Target, an aminoacyl tRNA synthase complex protein (possibly one domain of it): MRIIKAIRNAKRLEKENAELRKAIEEALQDLQDTECPLGVRALSASIRLERALEKDSEELQLNRIQKK

Starting design, a 79-residue minibinder: DIEEIIRKVARPLAALATASGGEAQSLAFKIISEILMLIRSIIRDANRNSSRDEPRPRSIFKIVITVLKKLRDFLEKLQ

Co-folded model of the target and the binder:
């Protein structure tokens, strides 16, 4: 049970890390797209980063409930 | 103004270098939140100001890109 909990936590952190890096990479692509005006690039990037924060917040809440 | 913005993102970035596990995750979220505030500032300036490229929004834009790249590189090292 303790080993399973440790493995589950490691997989969760790995998944969260990968999702954050993906969101950051996509936001960077948006910000560096010279075909779009600065405001459009900023808006698109903000949406990607906001989604990533919202997703991770939900997962953290679920983990807190499960812990106690 | 620009100096203050740089300090606001530099502190959590520096703390990130010594953080591990859940601390690193919390710092990453804080940095992304600060970046979002900067991005919203760019959007507000672009909407209020015409298509003229002002120096302030471009400076903030460069800071956002730099910090996001540093955060990405750090998260990659945590793997």
């Amino acid at each position: 049970m303790r080993i399973i909990k440790a493995i589950r936590n490691a997989k969760r952190l790995e998944k969260e890390n990968a999702e954050l890096r993906k969101a950051i990479e996509e936001a960077l692509q948006d910000l560096q797209d010279t075909e779009c005006p600065l405001g459009v690039r900023a808006l698109s990037a903000s949406i990607r980063l906001e989604r990533a924060l919202e997703k991770d917040s939900e997962e953290l809440q679920l983990n807190r409930i499960q812990k106690k | 103004d620009i100096e203050e913005i740089i300090r606001k993102v530099a502190r959590p970035l520096a703390a990130l270098a010594t953080a591990s596990g859940g601390e690193a995750q919390s710092l990453a979220f804080k940095i992304i939140s600060e970046i979002l505030m900067l991005i919203r500032s760019i959007i507000r300036d672009a909407n209020r100001n015409s298509s003229r490229d002002e120096p302030r929004p471009r400076s903030i834009f460069k800071i956002v890109i730099t910090v996001l790249k540093k955060l990405r590189d750090f998260l990659e090292k945590l793997q």

The site lay on the target's helices. The binder's second helix faced mainly the stretch from Ala42 to Asp56, and its third helix the stretch from Asn17 to Arg41. All structures and effects on binding described here came from computer prediction, not from experiments. Each variant was built on the best design so far, the incumbent, and compared with it.

## Variant 1: positions 25 and 68

Tyrosine went in place of the binder's Gln25, and aspartate in place of Leu68. Gln25 had grazed the target's Leu13, Glu16, Asn17 and Leu20, while Leu68 had packed against Ile24 and Leu28. The variant was predicted to bind far worse, and no reliable pose emerged. Burying a charge against hydrophobic side chains was a plausible cause, though the tyrosine may have contributed.

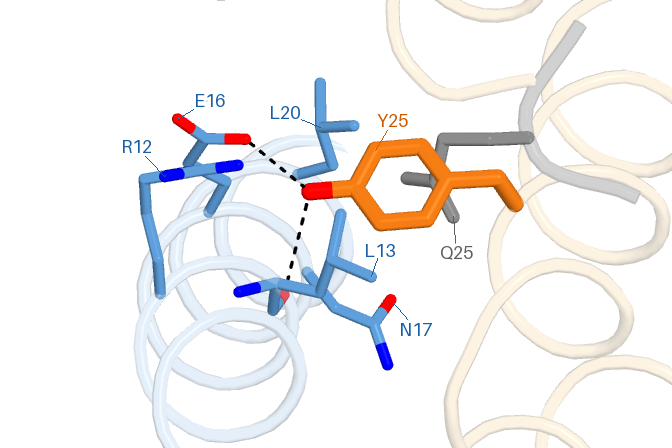
Tyrosine in place of Gln25 near the target's Leu13, Glu16, Asn17 and Leu20, with the old side chain gray, the new one orange and target residues blue. In every panel, a dashed line is a polar contact in that particular model; the text follows the consensus of the predictions, so the two can differ.

## Variant 2: position 36

Glutamate was put in place of Leu36, which had rested on the target's Ser46, Leu49 and Glu50. Predicted binding was much weaker. The model could not place the binder confidently, perhaps because the mutation both removed hydrophobic packing and brought a negative charge close to Glu50.

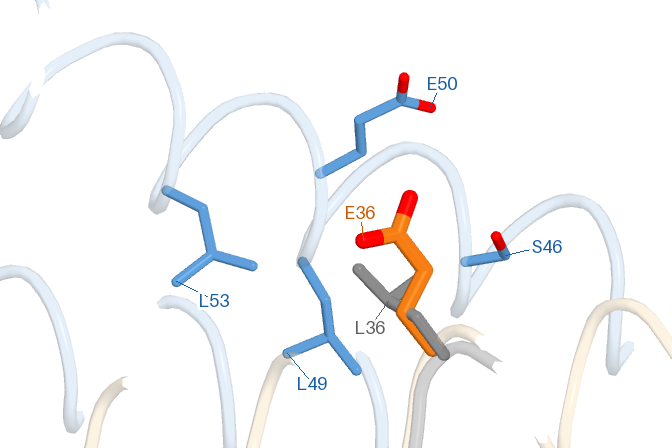
Glutamate in place of Leu36, with the target's Ser46, Leu49, Glu50 and Leu53.

## Variant 3: position 78

Near the binder's C-terminus, histidine went in place of Leu78, which had only brushed the target's Asn17. The mutation was predicted to weaken binding. His78 made a backbone hydrogen bond to Asn17, while the binder's Phe29 lost contact with the target's Glu16. These small shifts did not clearly explain the result.

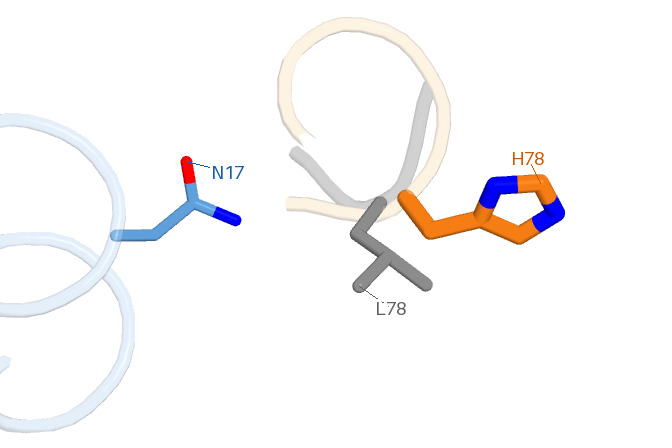
Histidine in place of Leu78, beside the target's Asn17.

## Variant 4: position 75

This variant had glutamate in place of Leu75, a third-helix residue that had packed on the target's Asn17, Leu20 and Arg21 and made a backbone hydrogen bond to Asn17. It was a far poorer predicted binder, with no dependable pose. Although Arg21 offered an opposite charge, the position probably needed leucine's nonpolar fit more.

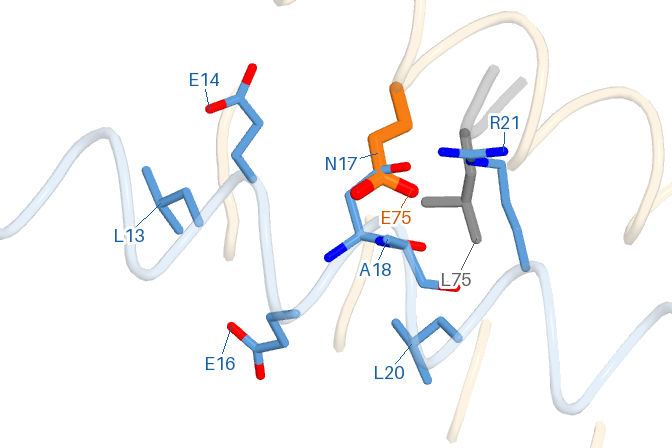
Glutamate in place of Leu75, overlaid on the earlier design's pose, near the target's Asn17, Leu20 and Arg21.

## Variant 5: position 42

Arginine was tried in place of Ile42, which had sat against the target's Ala42. Predicted binding became much weaker. Arg42 found no stable partner on the target, although the binder's Phe61 now reached Ala42. A long, charged side chain was probably a poor cover for alanine's small nonpolar surface.

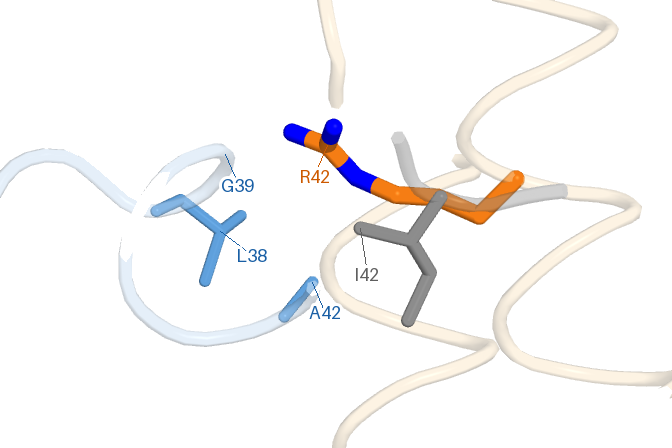
Arginine in place of Ile42, with the target's Leu38, Gly39 and Ala42.

## Variant 6: position 43

Asparagine went in place of Ile43, whose partners had been the target's Ala42 and Leu43. This variant was predicted to bind worse. Asn43 only skimmed Gly39 and Ala42 and no longer met Leu43, suggesting that the polar amide could not replace isoleucine's hydrophobic contact.

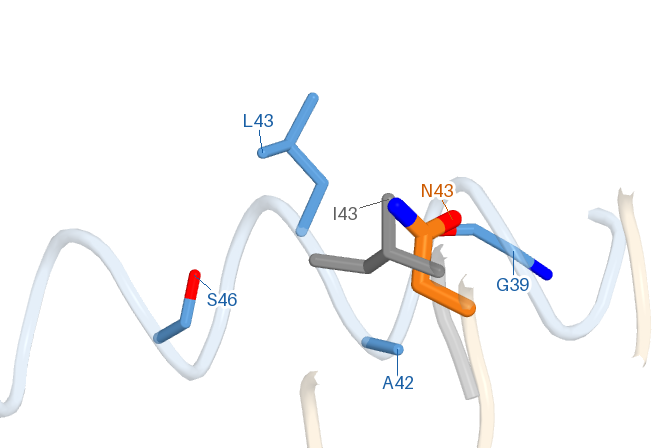
Asparagine in place of Ile43, with the target's Gly39, Ala42, Leu43 and Ser46.

## Variant 7: position 65

Histidine was put in place of Ile65, which had lain against the target's Leu28 and Leu31. The mutation was predicted to weaken binding greatly, and the pose became uncertain. A flat, polar ring likely fitted against these leucines less well than a branched hydrocarbon.

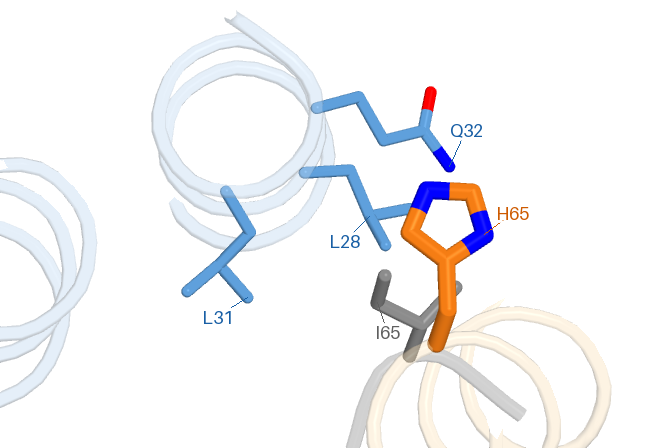
Histidine in place of Ile65, overlaid on the earlier design's pose, with the target's Leu28, Leu31 and Gln32.

## Variant 8: position 39

Leucine went in place of Ile39, which had packed on the target's Ala42 and Ser46. Predicted binding was stronger, and this variant became the incumbent. Leu39 kept those contacts and added Ala45, although the binder's Phe29 lost touch with Glu16. Leucine branches farther from the backbone than isoleucine and favors helices more, and either property may have helped it settle against these small residues.

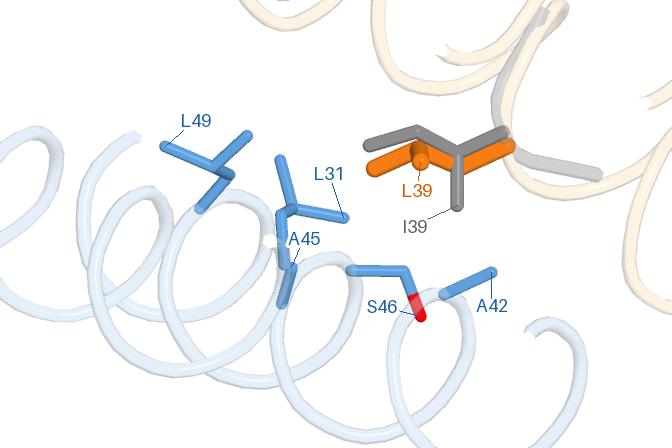
Leucine in place of Ile39, with the target's Leu31, Ala42, Ala45, Ser46 and Leu49.

## Variant 9: position 75

On the Leu39 incumbent, tryptophan was tried in place of Leu75, the neighbor of the target's Asn17, Leu20 and Arg21. The variant was predicted to bind much worse and had no trustworthy pose. Taken with the glutamate result, this suggested that the position required both nonpolar character and roughly leucine's size.

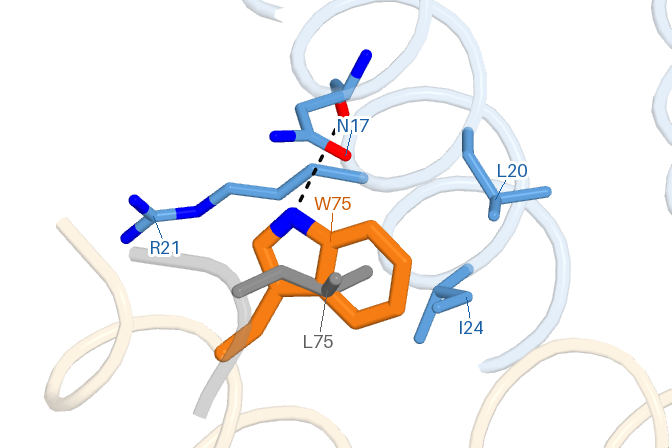
Tryptophan in place of Leu75, with the target's Asn17, Leu20, Arg21 and Ile24.

## Variant 10: positions 25 and 29

Methionine went in place of Gln25, and lysine in place of Phe29. In the incumbent, Gln25 had packed on the target's Leu13, and Phe29 on Leu20, Leu53 and Asp56. Together the mutations were predicted to strengthen binding, and both were carried forward.

Met25 spread across the target's Leu13, Glu16, Asn17 and Leu20. Lys29 formed a salt bridge with Glu16 while still lying against Leu53, and the binder's Ile32 gained contact with Leu20. Lysine's hydrocarbon stem and positive tip plausibly suited this mix of leucine and acidic residues, but neither mutation was tested alone, so the credit could not be divided.

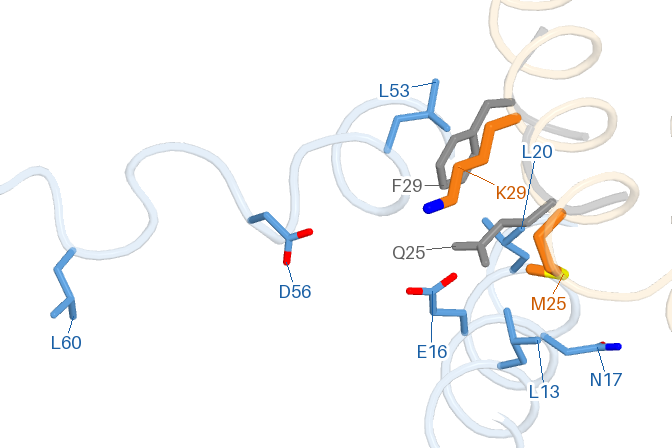
Methionine in place of Gln25 and lysine in place of Phe29, with the target's Leu13, Glu16, Asn17, Leu20, Leu53 and Asp56.

## Variant 11: position 61

Leucine was put in place of Phe61, which had touched the target's Leu31, Leu38 and Arg41. The result was a better predicted binder and the new incumbent. Leu61 kept Leu31 and Leu38 but gave up Arg41. Nearby, the binder's Pro57 gained packing on Leu38, and Ile65 on Leu28 and Gln32, so the smaller side chain may have let the third helix sit more snugly.

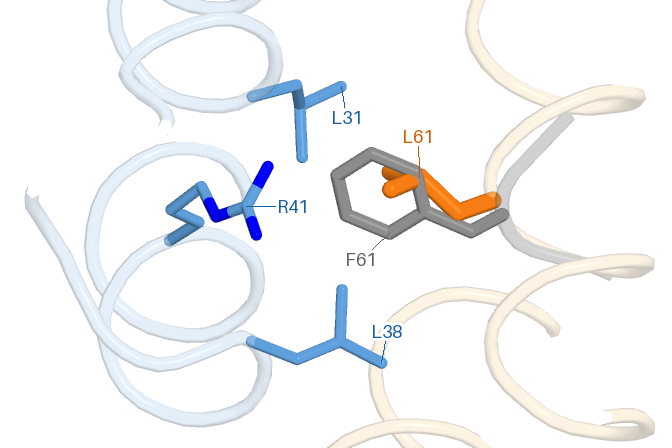
Leucine in place of Phe61, with the target's Leu31, Leu38 and Arg41.

## Variant 12: positions 39 and 43

This variant carried lysine in place of Leu39 and tyrosine in place of Ile43. Leu39 had by now covered the target's Leu31, Ala42, Ala45 and Ser46, while Ile43 had met Ala42 and Leu43. Predicted binding was far weaker.

Both new residues kept their other partners but lost Ala42. The binder's Arg40 also lost its salt bridge to Glu50, and Ile32 its contact with Leu20. A buried charge, a bulky ring or both may have disturbed the seating of the second helix.

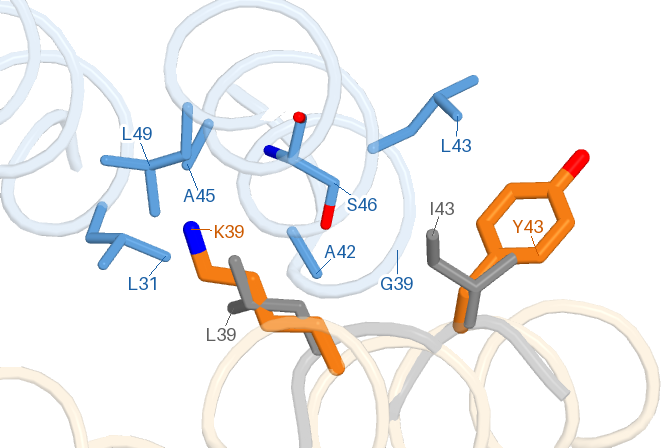
Lysine in place of Leu39 and tyrosine in place of Ile43, with the target's Leu31, Ala42, Leu43, Ala45 and Ser46.

## Variant 13: position 71

Arginine went in place of Leu71, which had packed against the target's Ile24. The variant was predicted to bind far worse. Arg71 hardly reached Ile24, the binder's Ile32 shifted from Leu20 to Ile24, and Pro57 lost Leu38. The charged side chain probably left a hydrophobic spot poorly filled, unsettling the packing more widely.

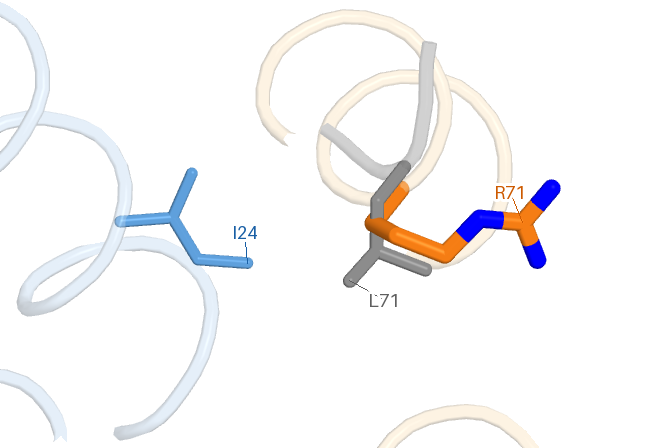
Arginine in place of Leu71, beside the target's Ile24.

## Variant 14: positions 22 and 32

Aspartate was tried in place of Gly22, with threonine in place of Ile32. Gly22 had grazed the target's Leu13, and Ile32 had packed on Leu20, Leu49 and Leu53. Predicted binding was about the same, so the incumbent stayed.

Asp22 made a hydrogen bond to the target's Asn9 and a salt bridge with Arg12, and packed on Leu13. Thr32 kept Leu49 and Leu53, but it and the binder's Met25 both lost Leu20. Gains and losses might have cancelled, or each might have mattered little.

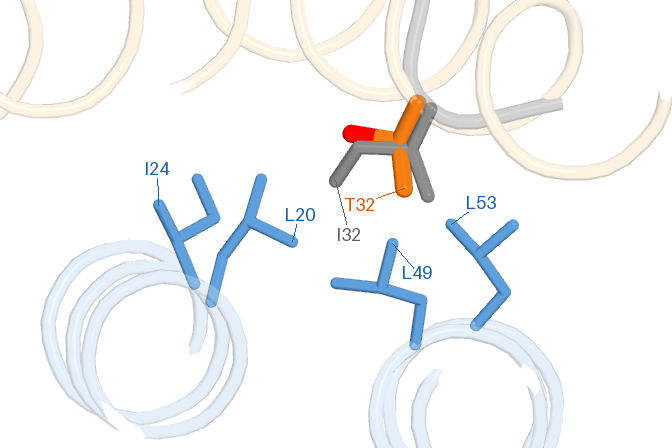
Threonine in place of Ile32, with the target's Leu20, Ile24, Leu49 and Leu53.

## Variant 15: positions 25 and 68

Phenylalanine went in place of Met25, and arginine in place of Leu68. Met25 had lain across the target's Leu13, Glu16, Asn17 and Leu20, and Leu68 against Ile24 and Leu28. The pair was predicted to weaken binding sharply, leaving no reliable pose. Like the first variant, this one combined a ring at 25 with a charge at 68. Burial of the charge seemed the likelier cause, but the two effects were never separated.

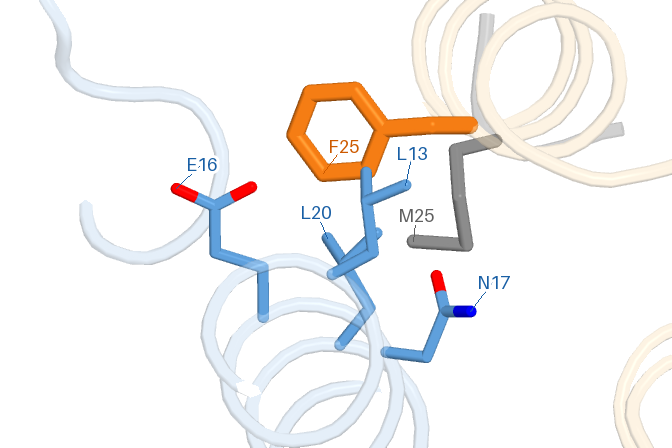
Phenylalanine in place of Met25, with the target's Leu13, Glu16, Asn17 and Leu20.

## Variant 16: position 22

Aspartate in place of Gly22, which had lightly touched the target's Leu13, was now tested alone. Predicted binding was essentially unchanged, and the mutation was not kept. Asp22 again formed a salt bridge with the target's Arg12, but at the edge of the interface, competition from water may have left that pairing worth little. This also suggested that threonine at 32 had cost little.

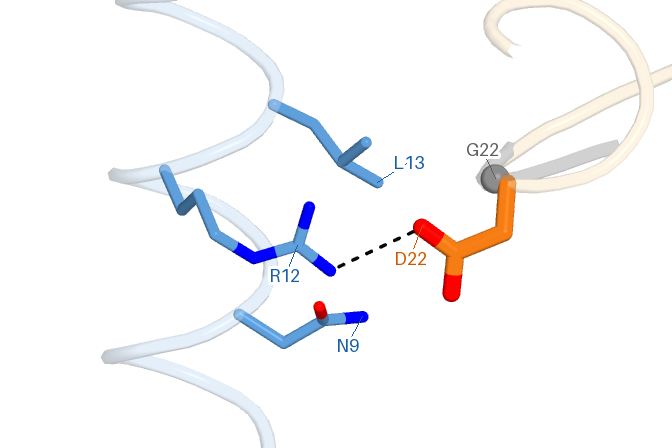
Aspartate in place of Gly22, with the target's Asn9, Arg12 and Leu13.

## What the predictions favored

The best design was variant 11, carrying Met25, Lys29, Leu39 and Leu61. It was predicted to bind far better than the starting design, and its interface was modelled with confidence.

Final design: DIEEIIRKVARPLAALATASGGEAMSLAKKIISEILMLLRSIIRDANRNSSRDEPRPRSILKIVITVLKKLRDFLEKLQ

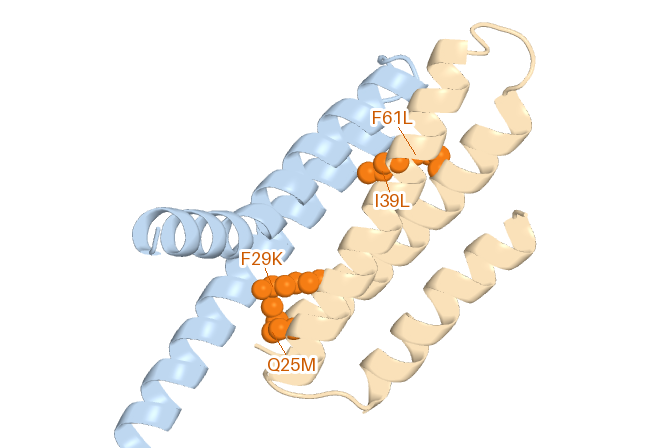
The whole final complex, with the target pale blue, the binder pale orange and the side chains that differed from the start as orange spheres.

The predictions favored medium-sized aliphatic side chains through the center of the interface. On the binder's second helix, Leu36 covered the target's Leu49, while Leu39, Ile42 and Ile43 gathered around Ala42. On the third, Leu61, Ile65, Leu68, Leu71 and Leu75 followed the target from Leu38 past Leu31, Leu28 and Ile24 to Asn17. Shape mattered too, with leucine preferred to isoleucine at 39, phenylalanine at 61 and tryptophan at 75.

Toward the edge, the predictions favored flexible Met25 together with Lys29, which in the final model bridged the target's Glu16 and Asp56. The binder's Arg40 and Arg72 paired with Glu50 and Glu25, though neither was varied. Position 32 appeared to tolerate threonine, and a new salt bridge from position 22 brought no predicted gain.

The changes to avoid were charged or polar side chains at 36, 42, 43, 65, 71 and 75, excess bulk at 75 and, judging only from paired mutations, charges at 39 and 68.